Student: The target is a TetR family transcriptional regulator from Pseudomonadota. Its sequence is: MTIAEPTDSKRKRAPSKRSLATRKRVFDAAEKVFADRGFDGATIRDIATEAGEPVGSVHHHGGGKEALFHRTVARRAAPLSRTRLKALQRLRDDRTLTVETLLSAFIRPFFDLSGEDSSWRDYARLVAFASADDRWQTISQECFDPTAEVFLSEIIKLVPGISRHEAAEGFVFCVSAMLALLTSQGRIGALGGVATTEDRQIQHLIRFCAAGLATRS

The starting minibinder, 93 residues long, is: MRRLSEEDEDRAIAALALRLEIAADAFADDDGDADFSFSRVFAEVRKLGIRFSPKALRRLRKYVDRALEKHPEYAEELEFLRMYLRFLESDRR

This is the structural model for those sequences.
């Protein structure tokens, strides 16, 4: 311990491998519990039980329930947004940017990640909860709006005569439809029977959203 | 949207650079919340970056580049911020 590290004692070493593993279990548990029960229905104790960790460990890695919810949303937002922006940049570079390819660059990464790791389906439910509740507008602004602004800017360029307001509405509808496909397979099956493949559902979603964005009043 | 004065830009960039370093170094590790700390940096960049000149945005991006060299463990977060800053630069042109 050094007196100069009152600044040194504030500066922490990189987390140990064990601490990183515990943090992962805590956030995986939080994601599942919040996805299953929503913010109000979840407790820190539920999350600790799900993680196989003491309540103090959940507090250490996540903070209080509100902070933990925000951090749980933020954890996956960055890799999702990076994947989306990389896909968009490739479309610009290849000069293949259209409304449909733009929507594919936004929509498909979420499904691709969920095919590799089903926990992304829980994340989709968590994002749907966060989007539906005005308490969490700050989370959307911090985690998702920077990427949304980039995609919105391109939609405005691609769709002749669309106002910024119309583009924003249409984009929000597209996001909601994407989340519905991720979270509502049971309901869709109950109403319409079993789909042929997920890829065909995603392609239908993209065409549906593209047609919606082209619609004028 | 009004651009910041050059003096206000310099202060805002210095403050953001400091918050970026703190997020990448101390708060992220100790409080177990790199994702939350970076999401707050992103929000501030979004809020203030709309008002920055392209020159100021390039200066901020250079700070992000240095942070990437120092903190490869946060490459995803920092690369996203860098991509966003490049978008803001091109949108201003």
């Amino acid at each position: 311990m050094t007196i100069a590290e009152p600044t040194d004692s504030k500066r922490k070493r990189a987390p140990s491998k064990r601490s990183l593993a515990t943090r992962k279990r805590v956030f995986d548990a939080a994601e599942k519990v919040f996805a299953d029960r929503g913010f109000d229905g979840a407790t820190i104790r539920d999350i600790a039980t799900e993680a196989g960790e003491p309540v103090g460990s959940v507090h250490h890695h996540g903070g209080g329930k509100e902070a933990l919810f925000h951090r749980t949303v933020a954890r996956r937002a960055a890799p999702l947004s990076r994947t989306r922006l990389k896909a968009l940049q490739r479309l610009r570079d290849d000069r293949t940017l259209t409304v449909e390819t733009l929507l594919s660059a936004f929509i498909r990464p979420f499904f691709d990640l969920s095919g590799e790791d089903s926990s992304w389906r829980d994340y989709a439910r968590l994002v749907a909860f966060a989007s539906a509740d005005d308490r969490w507008q700050t989370i959307s602004q911090e985690c998702f709006d920077p990427t949304a602004e980039v995609f919105l800017s391109e939609i405005i360029k691609l769709v002749p005569g669309i106002s910024r307001h119309e583009a924003a509405e249409g984009f929000v509808f597209c996001v909601s439809a994407m989340l519905a496909l991720l979270t509502s397979q049971g309901r869709i099956g109950a109403l319409g029977g079993v789909a042929t493949t997920e890829d065909r559902q995603i392609q239908h979603l993209i065409r549906f959203c593209a047609a919606g964005l082209a619609t004028r009043s | 949207m009004r651009r910041l004065s050059e003096e206000d830009e310099d202060r805002a960039i210095a403050a953001l650079a400091l918050r970026l370093e703190i997020a990448a170094d101390a708060f992220a590790d100790d409080d177990g919340d790199a994702d939350f700390s970076f999401s707050r940096v992103f929000a501030e960049v979004r809020k203030l970056g709309i008002r920055f000149s392209p020159k100021a945005l390039r200066r901020l991006r250079k700070y992000v580049d240095r942070a990437l060299e120092k903190h490869p463990e946060y490459a995803e977060e920092l690369e996203f911020l860098r991509m966003y800053l490049r978008f803001l630069e091109s949108d201003r042109r």

Where does it sit?

Tutor: On a largely helical surface, where the target's Leu85, Pro146 and Val150 form a nonpolar patch bordered by charged residues such as Arg71, Arg82 and Glu149. The binder covers it mainly with its second and fourth helices. Every structure and outcome here comes from computation, with no experiment behind it.

Student: What does the first round, glutamate 76 to leucine in the binder's fourth helix, do?

Tutor: It is predicted to be harmless, but no improvement. Leucine gives up a salt bridge to the target's Arg82 while still touching it and reaching Pro79, perhaps an even trade. The start remains the incumbent, the best design so far, which only an improvement replaces.

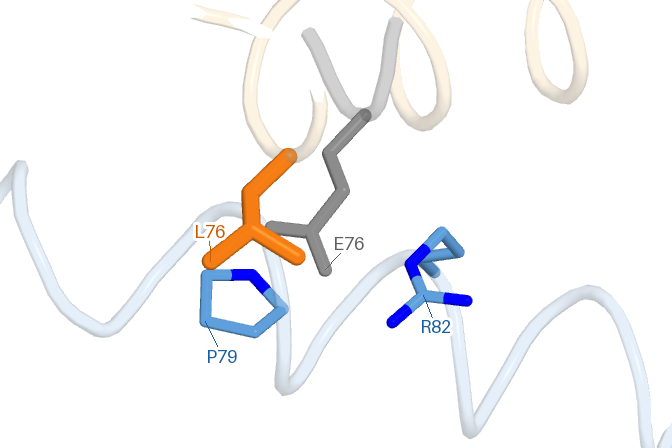
Glutamate 76 to leucine beside Pro79 and Arg82, with the old side chain gray, the new one orange and target residues blue. Dashes in these pictures mark polar contacts in a single prediction; the discussion ignores those that don't recur across predictions.

Student: And phenylalanine 87 to leucine, further along that helix?

Tutor: This design is expected to be a weaker binder. The ring rests against the target's Val150, and the smaller leucine may cover that surface poorly. The variant has no reliable pose to confirm this.

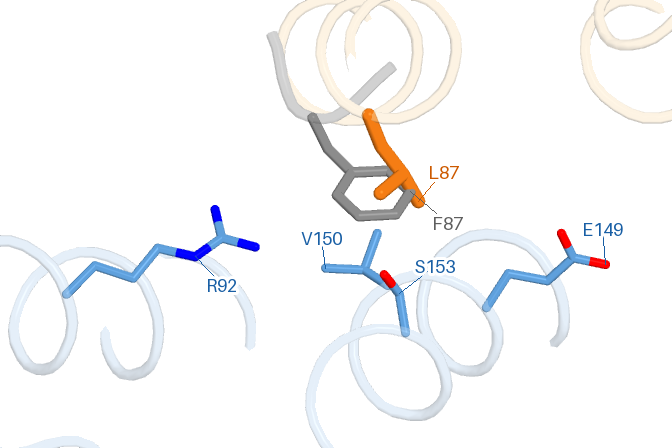
Phenylalanine 87 to leucine, near the target's Arg92 and Val150.

Student: What about arginine 46 to lysine, in the second helix?

Tutor: The predicted effect is neutral. Arginine lies against the target's Pro146 and forms salt bridges with Asp145 and Glu149. Lysine keeps the charge, but the pose is too uncertain to say whether those pairings survive.

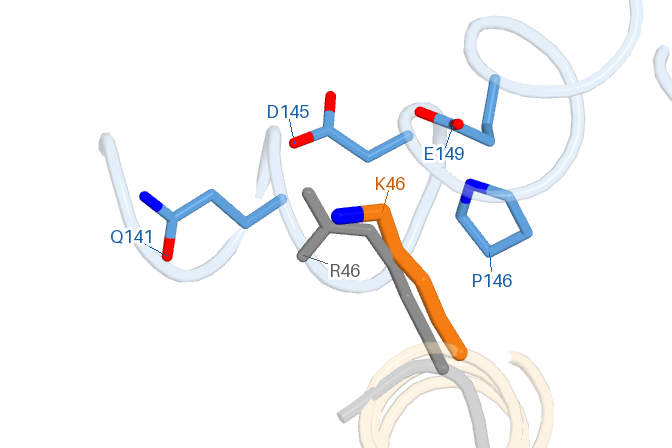
Arginine 46 to lysine, with the target's Asp145, Pro146 and Glu149.

Student: Phenylalanine 80 to tyrosine, in the fourth helix?

Tutor: That is predicted to stabilize the complex, and it becomes the incumbent. The ring still meets the target's Ser81 and Leu85, adds Ala78 and Arg82, and now hydrogen bonds to Thr147. The hydroxyl probably supplies a polar anchor without sacrificing packing.

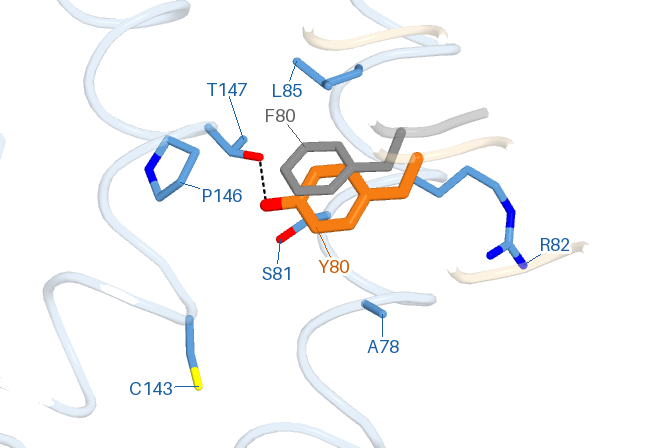
Phenylalanine 80 to tyrosine, among the target's Ala78, Ser81, Leu85 and Thr147.

Student: What if alanine 28 goes to glycine, aspartate 29 to alanine and aspartate 91 to alanine?

Tutor: Together they are predicted to be harmless, and none is kept. Loop position 28 only grazes the target either way. Position 29 loses its salt bridge to the target's Arg11. Position 91, in the fourth helix, loses one to the target's Lys157 but also escapes the like charge of Glu154, which may partly compensate.

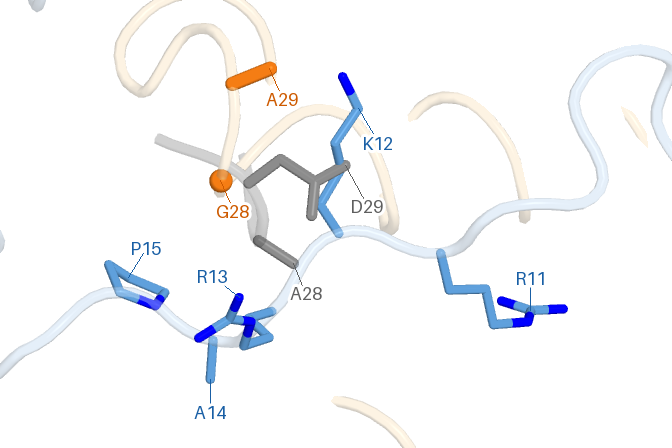
Alanine 28 to glycine and aspartate 29 to alanine, near the target's Arg11 through Pro15.

Student: How does glutamate 76 to aspartate fare?

Tutor: It is predicted to be helpful and is carried forward. The shorter acid keeps the salt bridge to the target's Arg82 but leans on Pro79 instead, so it may combine the advantages of glutamate and leucine. Elsewhere, the binder's Arg46 gains a hydrogen bond to the backbone of target Gln141.

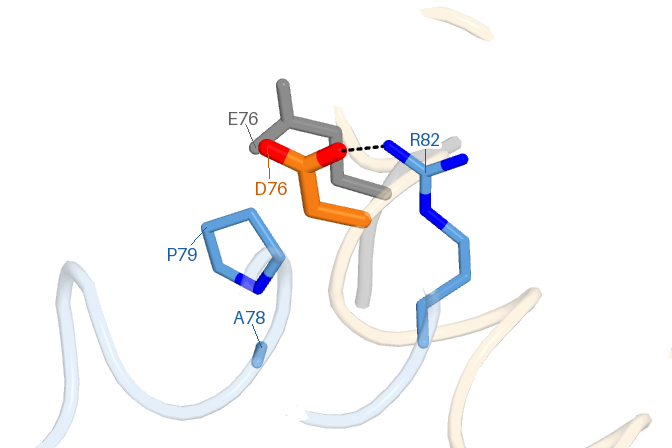
Glutamate 76 to aspartate, beside the target's Pro79 and Arg82.

Student: And phenylalanine 27 to tyrosine, in the binder's loop?

Tutor: No real change in binding is expected. Phenylalanine only brushes the target's Pro15 and Arg23, and tyrosine finds no lasting partner. The pose shifts, but the incumbent stands.

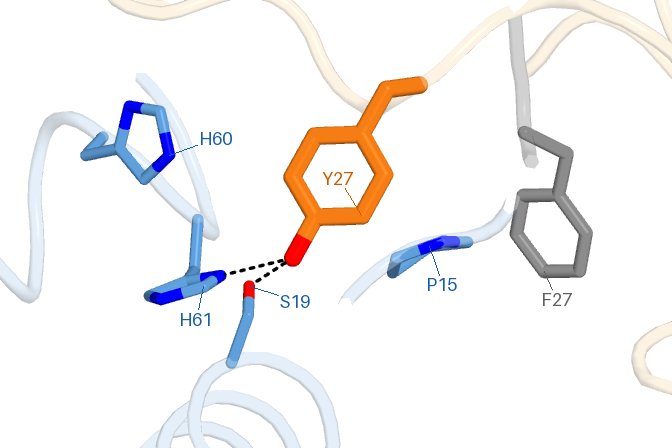
Phenylalanine 27 to tyrosine near the target's Pro15 and His60, with the old binder overlaid on the new pose.

Student: Aspartate 30 to phenylalanine, in the same loop?

Tutor: This is predicted to be harmless, without gain. Aspartate touches the target's Pro15 and hydrogen bonds to Ser19, whereas the ring settles against Arg23, His60 and His61. One set of contacts seems to substitute for the other.

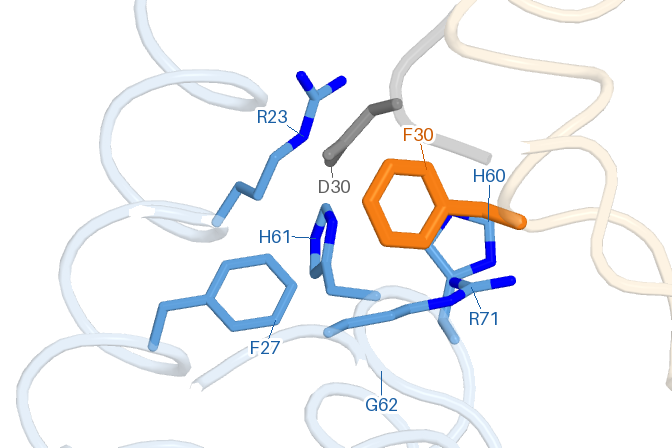
Aspartate 30 to phenylalanine near the target's Arg23, His60 and His61, with the old binder overlaid on the new pose.

Student: What about aspartate 29 to glutamine, aspartate 30 to serine and phenylalanine 36 to glutamine?

Tutor: The combination is predicted to be neutral. Position 29 loses its faint contacts, position 30 loses the hydrogen bond to target Ser19, and position 36, in the second helix, leaves target Arg71 and merely skims His70. Apparently none of the old side chains is essential.

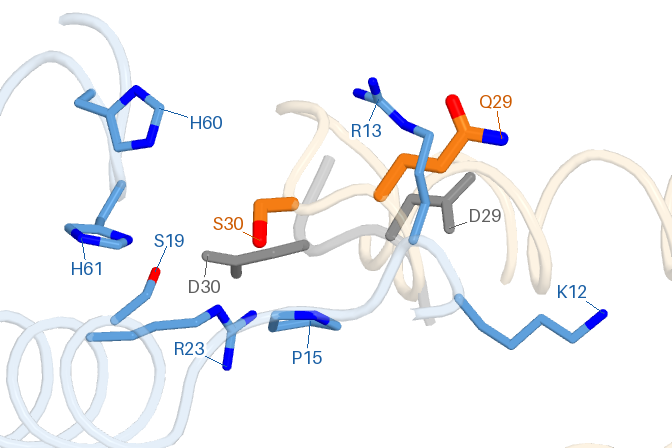
Aspartate 30 to serine and aspartate 29 to glutamine, near the target's Lys12, Pro15 and Ser19.

Student: Then alanine 28 to glutamine, arginine 46 to lysine and tyrosine 80 to tryptophan?

Tutor: These are predicted to destabilize the complex. Gln28 has no steady partner. Lys46 keeps the salt bridge to target Glu149 but loses the backbone hydrogen bond to Gln141. Trp80 still bonds to target Thr147, yet loses Leu85 and a hydrogen bond that tyrosine makes to the Cys143 backbone. The pose also moves, and no single mutation can be blamed.

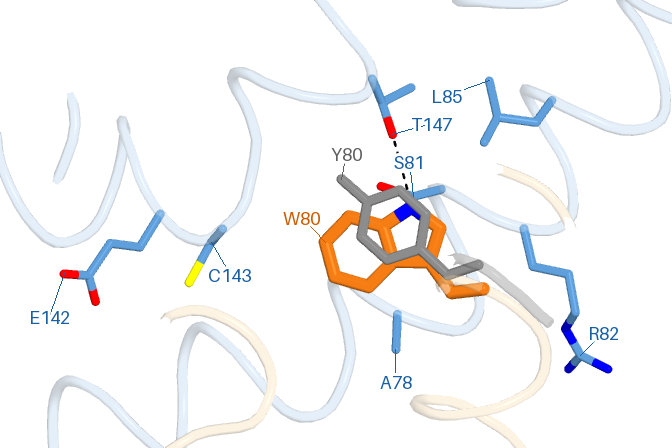
Tyrosine 80 to tryptophan, among the target's Leu85, Cys143 and Thr147.

Student: How about alanine 28 to phenylalanine, glutamate 79 to glutamine, tyrosine 80 to valine and phenylalanine 87 to tyrosine?

Tutor: The design is expected to bind about as well as the incumbent, which stays. In a shifted pose, Phe28 holds nothing, Gln79 loses the salt bridge to target Arg82, and Val80 loses tyrosine's hydrogen bonds. Tyr87 covers less of the target but hydrogen bonds to its Glu154. That may offset the losses, though the contacts don't fully explain the tie.

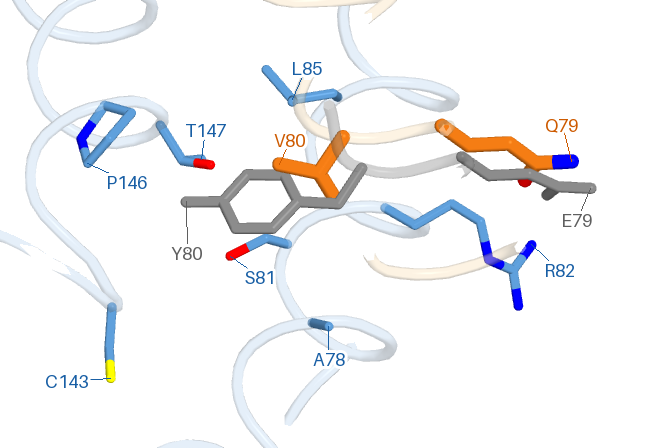
Tyrosine 80 to valine and glutamate 79 to glutamine, with the target's Ala78, Arg82 and Thr147.

Student: And tyrosine 80 to methionine alone?

Tutor: That mutation is predicted to be harmful. Methionine still touches the target's Ala78 and Ser81, but loses Leu85 and the hydrogen bonds to Cys143 and Thr147. This suggests the ring and hydroxyl matter, and that valine's similar losses are masked by its companion mutations.

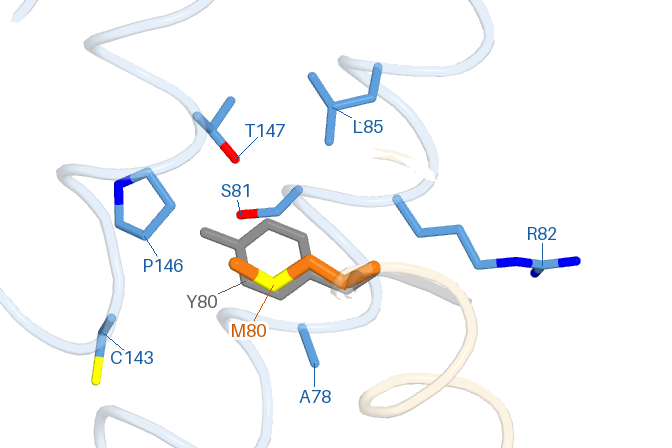
Tyrosine 80 to methionine, among the target's Ser81, Leu85, Cys143 and Thr147.

Student: Leucine 18 to alanine, in the first helix?

Tutor: It is predicted to be harmless and is not adopted. Neither side chain keeps contact with the target, although the pose shifts.

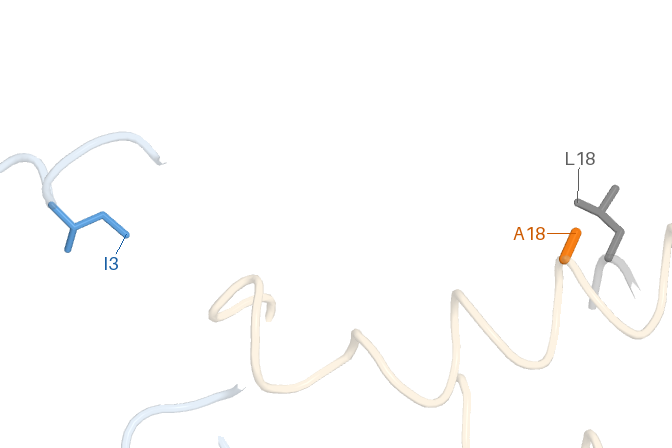
Leucine 18 to alanine, with the target's Ile3.

Student: What if leucine 18 to alanine comes with alanine 28 to glycine and phenylalanine 42 to threonine?

Tutor: The result is expected to be a stronger binder, and all three enter the incumbent. Ala18 stays off the target, Gly28 grazes its Pro15, and Thr42, in the second helix, meets target Pro146 as phenylalanine does. The pose shifts, bringing the binder's Arg40 and Ala43 against target Glu142, while the backbone bonds to Gln141 and Cys143 go. The helix may be better seated, but the credit belongs to the group.

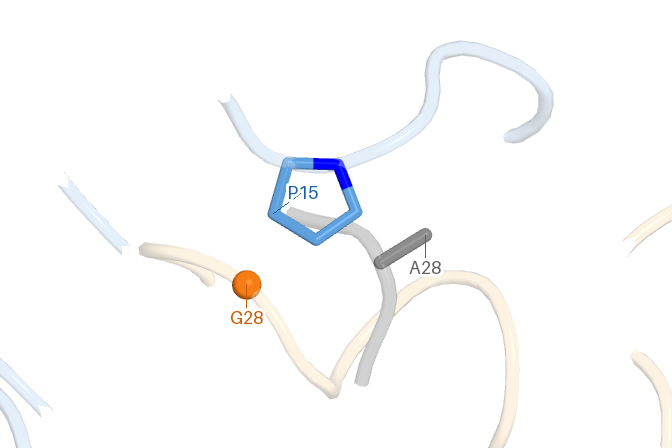
Alanine 28 to glycine near the target's Pro15, with the old binder overlaid on the new pose.

Student: What does phenylalanine 36 to valine do?

Tutor: Valine is predicted to stabilize the complex, so it is kept. In the incumbent the ring touches only the target's His70, while valine reaches Arg71 too, and the binder's Asp35 gains contact with target Ala74. A compact nonpolar group may fit more snugly here than either the ring or the polar glutamine tried earlier.

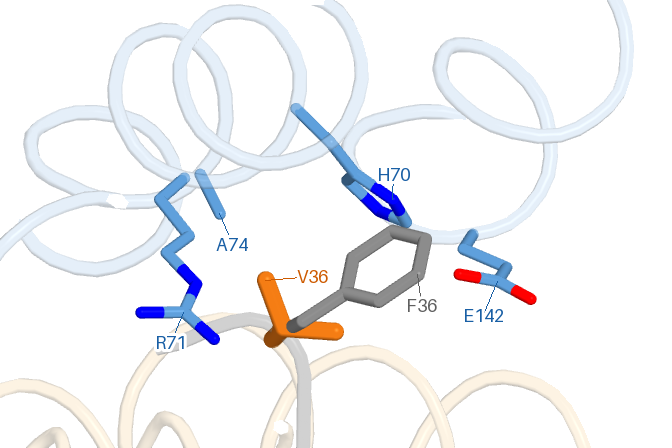
Phenylalanine 36 to valine, beside the target's His70, Arg71 and Ala74.

Student: Isoleucine 22 to arginine, in the first helix?

Tutor: Predicted binding is essentially unchanged, so the incumbent holds. Neither residue engages the target steadily.

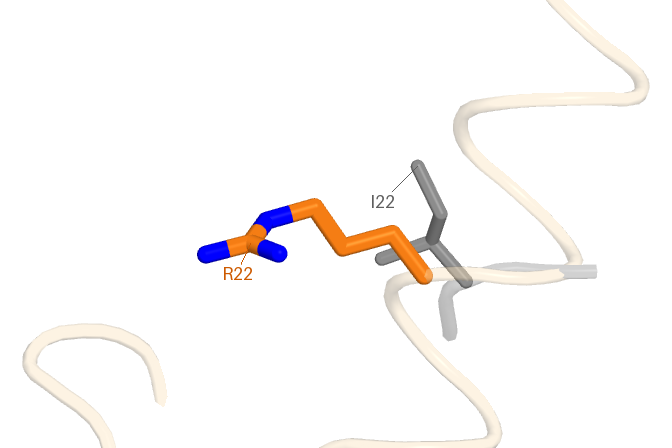
Isoleucine 22 to arginine, with no target residue close enough to draw.

Student: And isoleucine 22 to arginine with alanine 75 to glutamate, tyrosine 84 to leucine and arginine 92 to alanine?

Tutor: This set is predicted to be helpful and becomes the incumbent. In the fourth helix, Glu75 makes a salt bridge to target Arg82 where alanine has no contact, and Leu84 keeps target Pro146 but lets go of Val150. Binder positions 22 and 92 have no steady contact before or after. The new bridge is a plausible cause, though it is not tested alone.

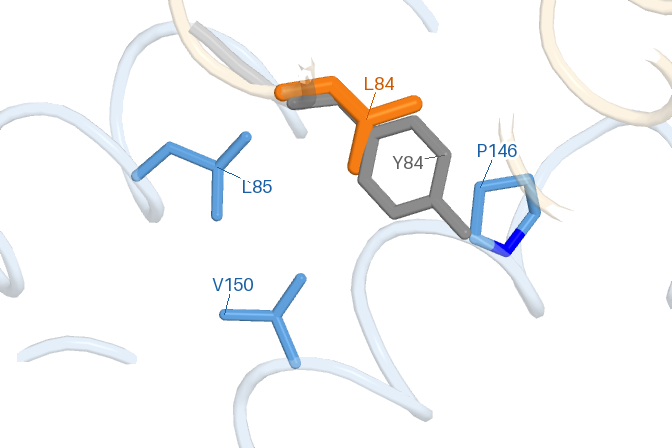
Tyrosine 84 to leucine, with the target's Leu85, Pro146 and Val150.

Student: What about alanine 26 to valine, aspartate 35 to arginine, valine 36 to threonine and arginine 46 to lysine?

Tutor: That design is expected to be a far weaker binder. Arg35 replaces a salt bridge to target Arg23 with a nearby like charge. Thr36 loses target Arg71, Lys46 loses the salt bridge to target Glu149, and Val26, in the first helix, drops a faint touch on target Lys12. The charge reversal is a likely contributor, but the effects cannot be separated.

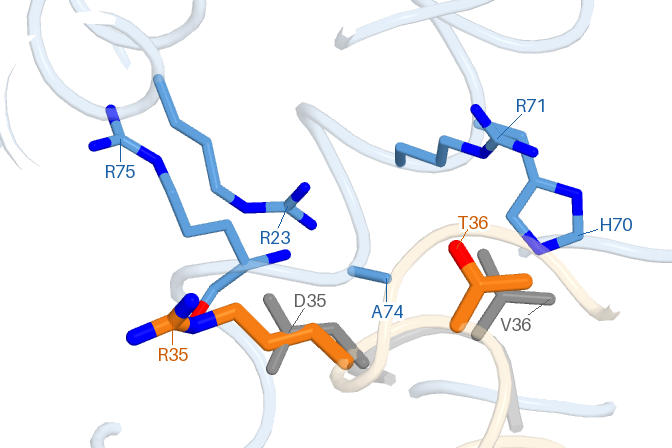
Aspartate 35 to arginine and valine 36 to threonine, near the target's Arg23, His70 and Arg71.

Student: Which design is best overall?

Tutor: The incumbent, which is expected to be a far stronger binder than the start. It carries Ala18, Arg22, Gly28, Val36, Thr42, Glu75, Asp76, Tyr80, Leu84 and Ala92, and its predicted interface is confident. Its sequence is: MRRLSEEDEDRAIAALAARLERAADAFGDDDGDADVSFSRVTAEVRKLGIRFSPKALRRLRKYVDRALEKHPEYEDELEYLRMLLRFLESDAR

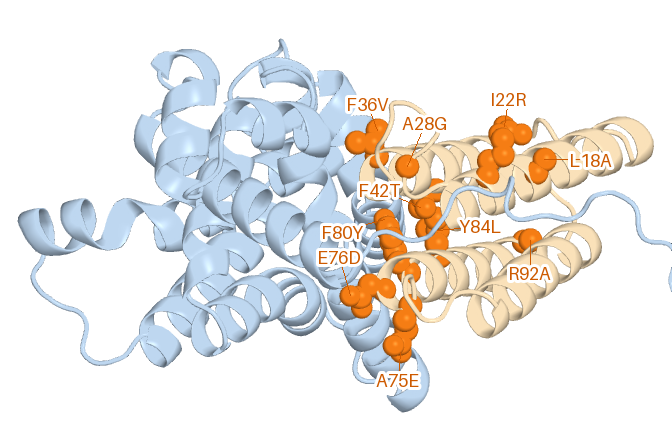
The final complex, with the target pale blue, the binder pale orange and side chains that differ from the start as orange spheres.

Student: So what does this target want from a binder?

Tutor: The predictions favor aromatic anchors on the fourth helix: tyrosine at 80, lying against the target's Leu85 and hydrogen bonding to Thr147, and a ring at 87 over the target's Val150. Around them they favor complementary charges, with the binder's Glu75 and Asp76 facing target Arg82, Asp35 facing target Arg23, and Arg46 facing target Glu149. Position 36 does best with compact, nonpolar valine against the target's His70 and Arg71.

They argue against methionine at 80 and leucine at 87. A positive charge at 35, tryptophan at 80 and lysine at 46 also deserve caution, though these lose only in combinations, and lysine alone is neutral. Single mutations in the first helix and the loop after it make little predicted difference.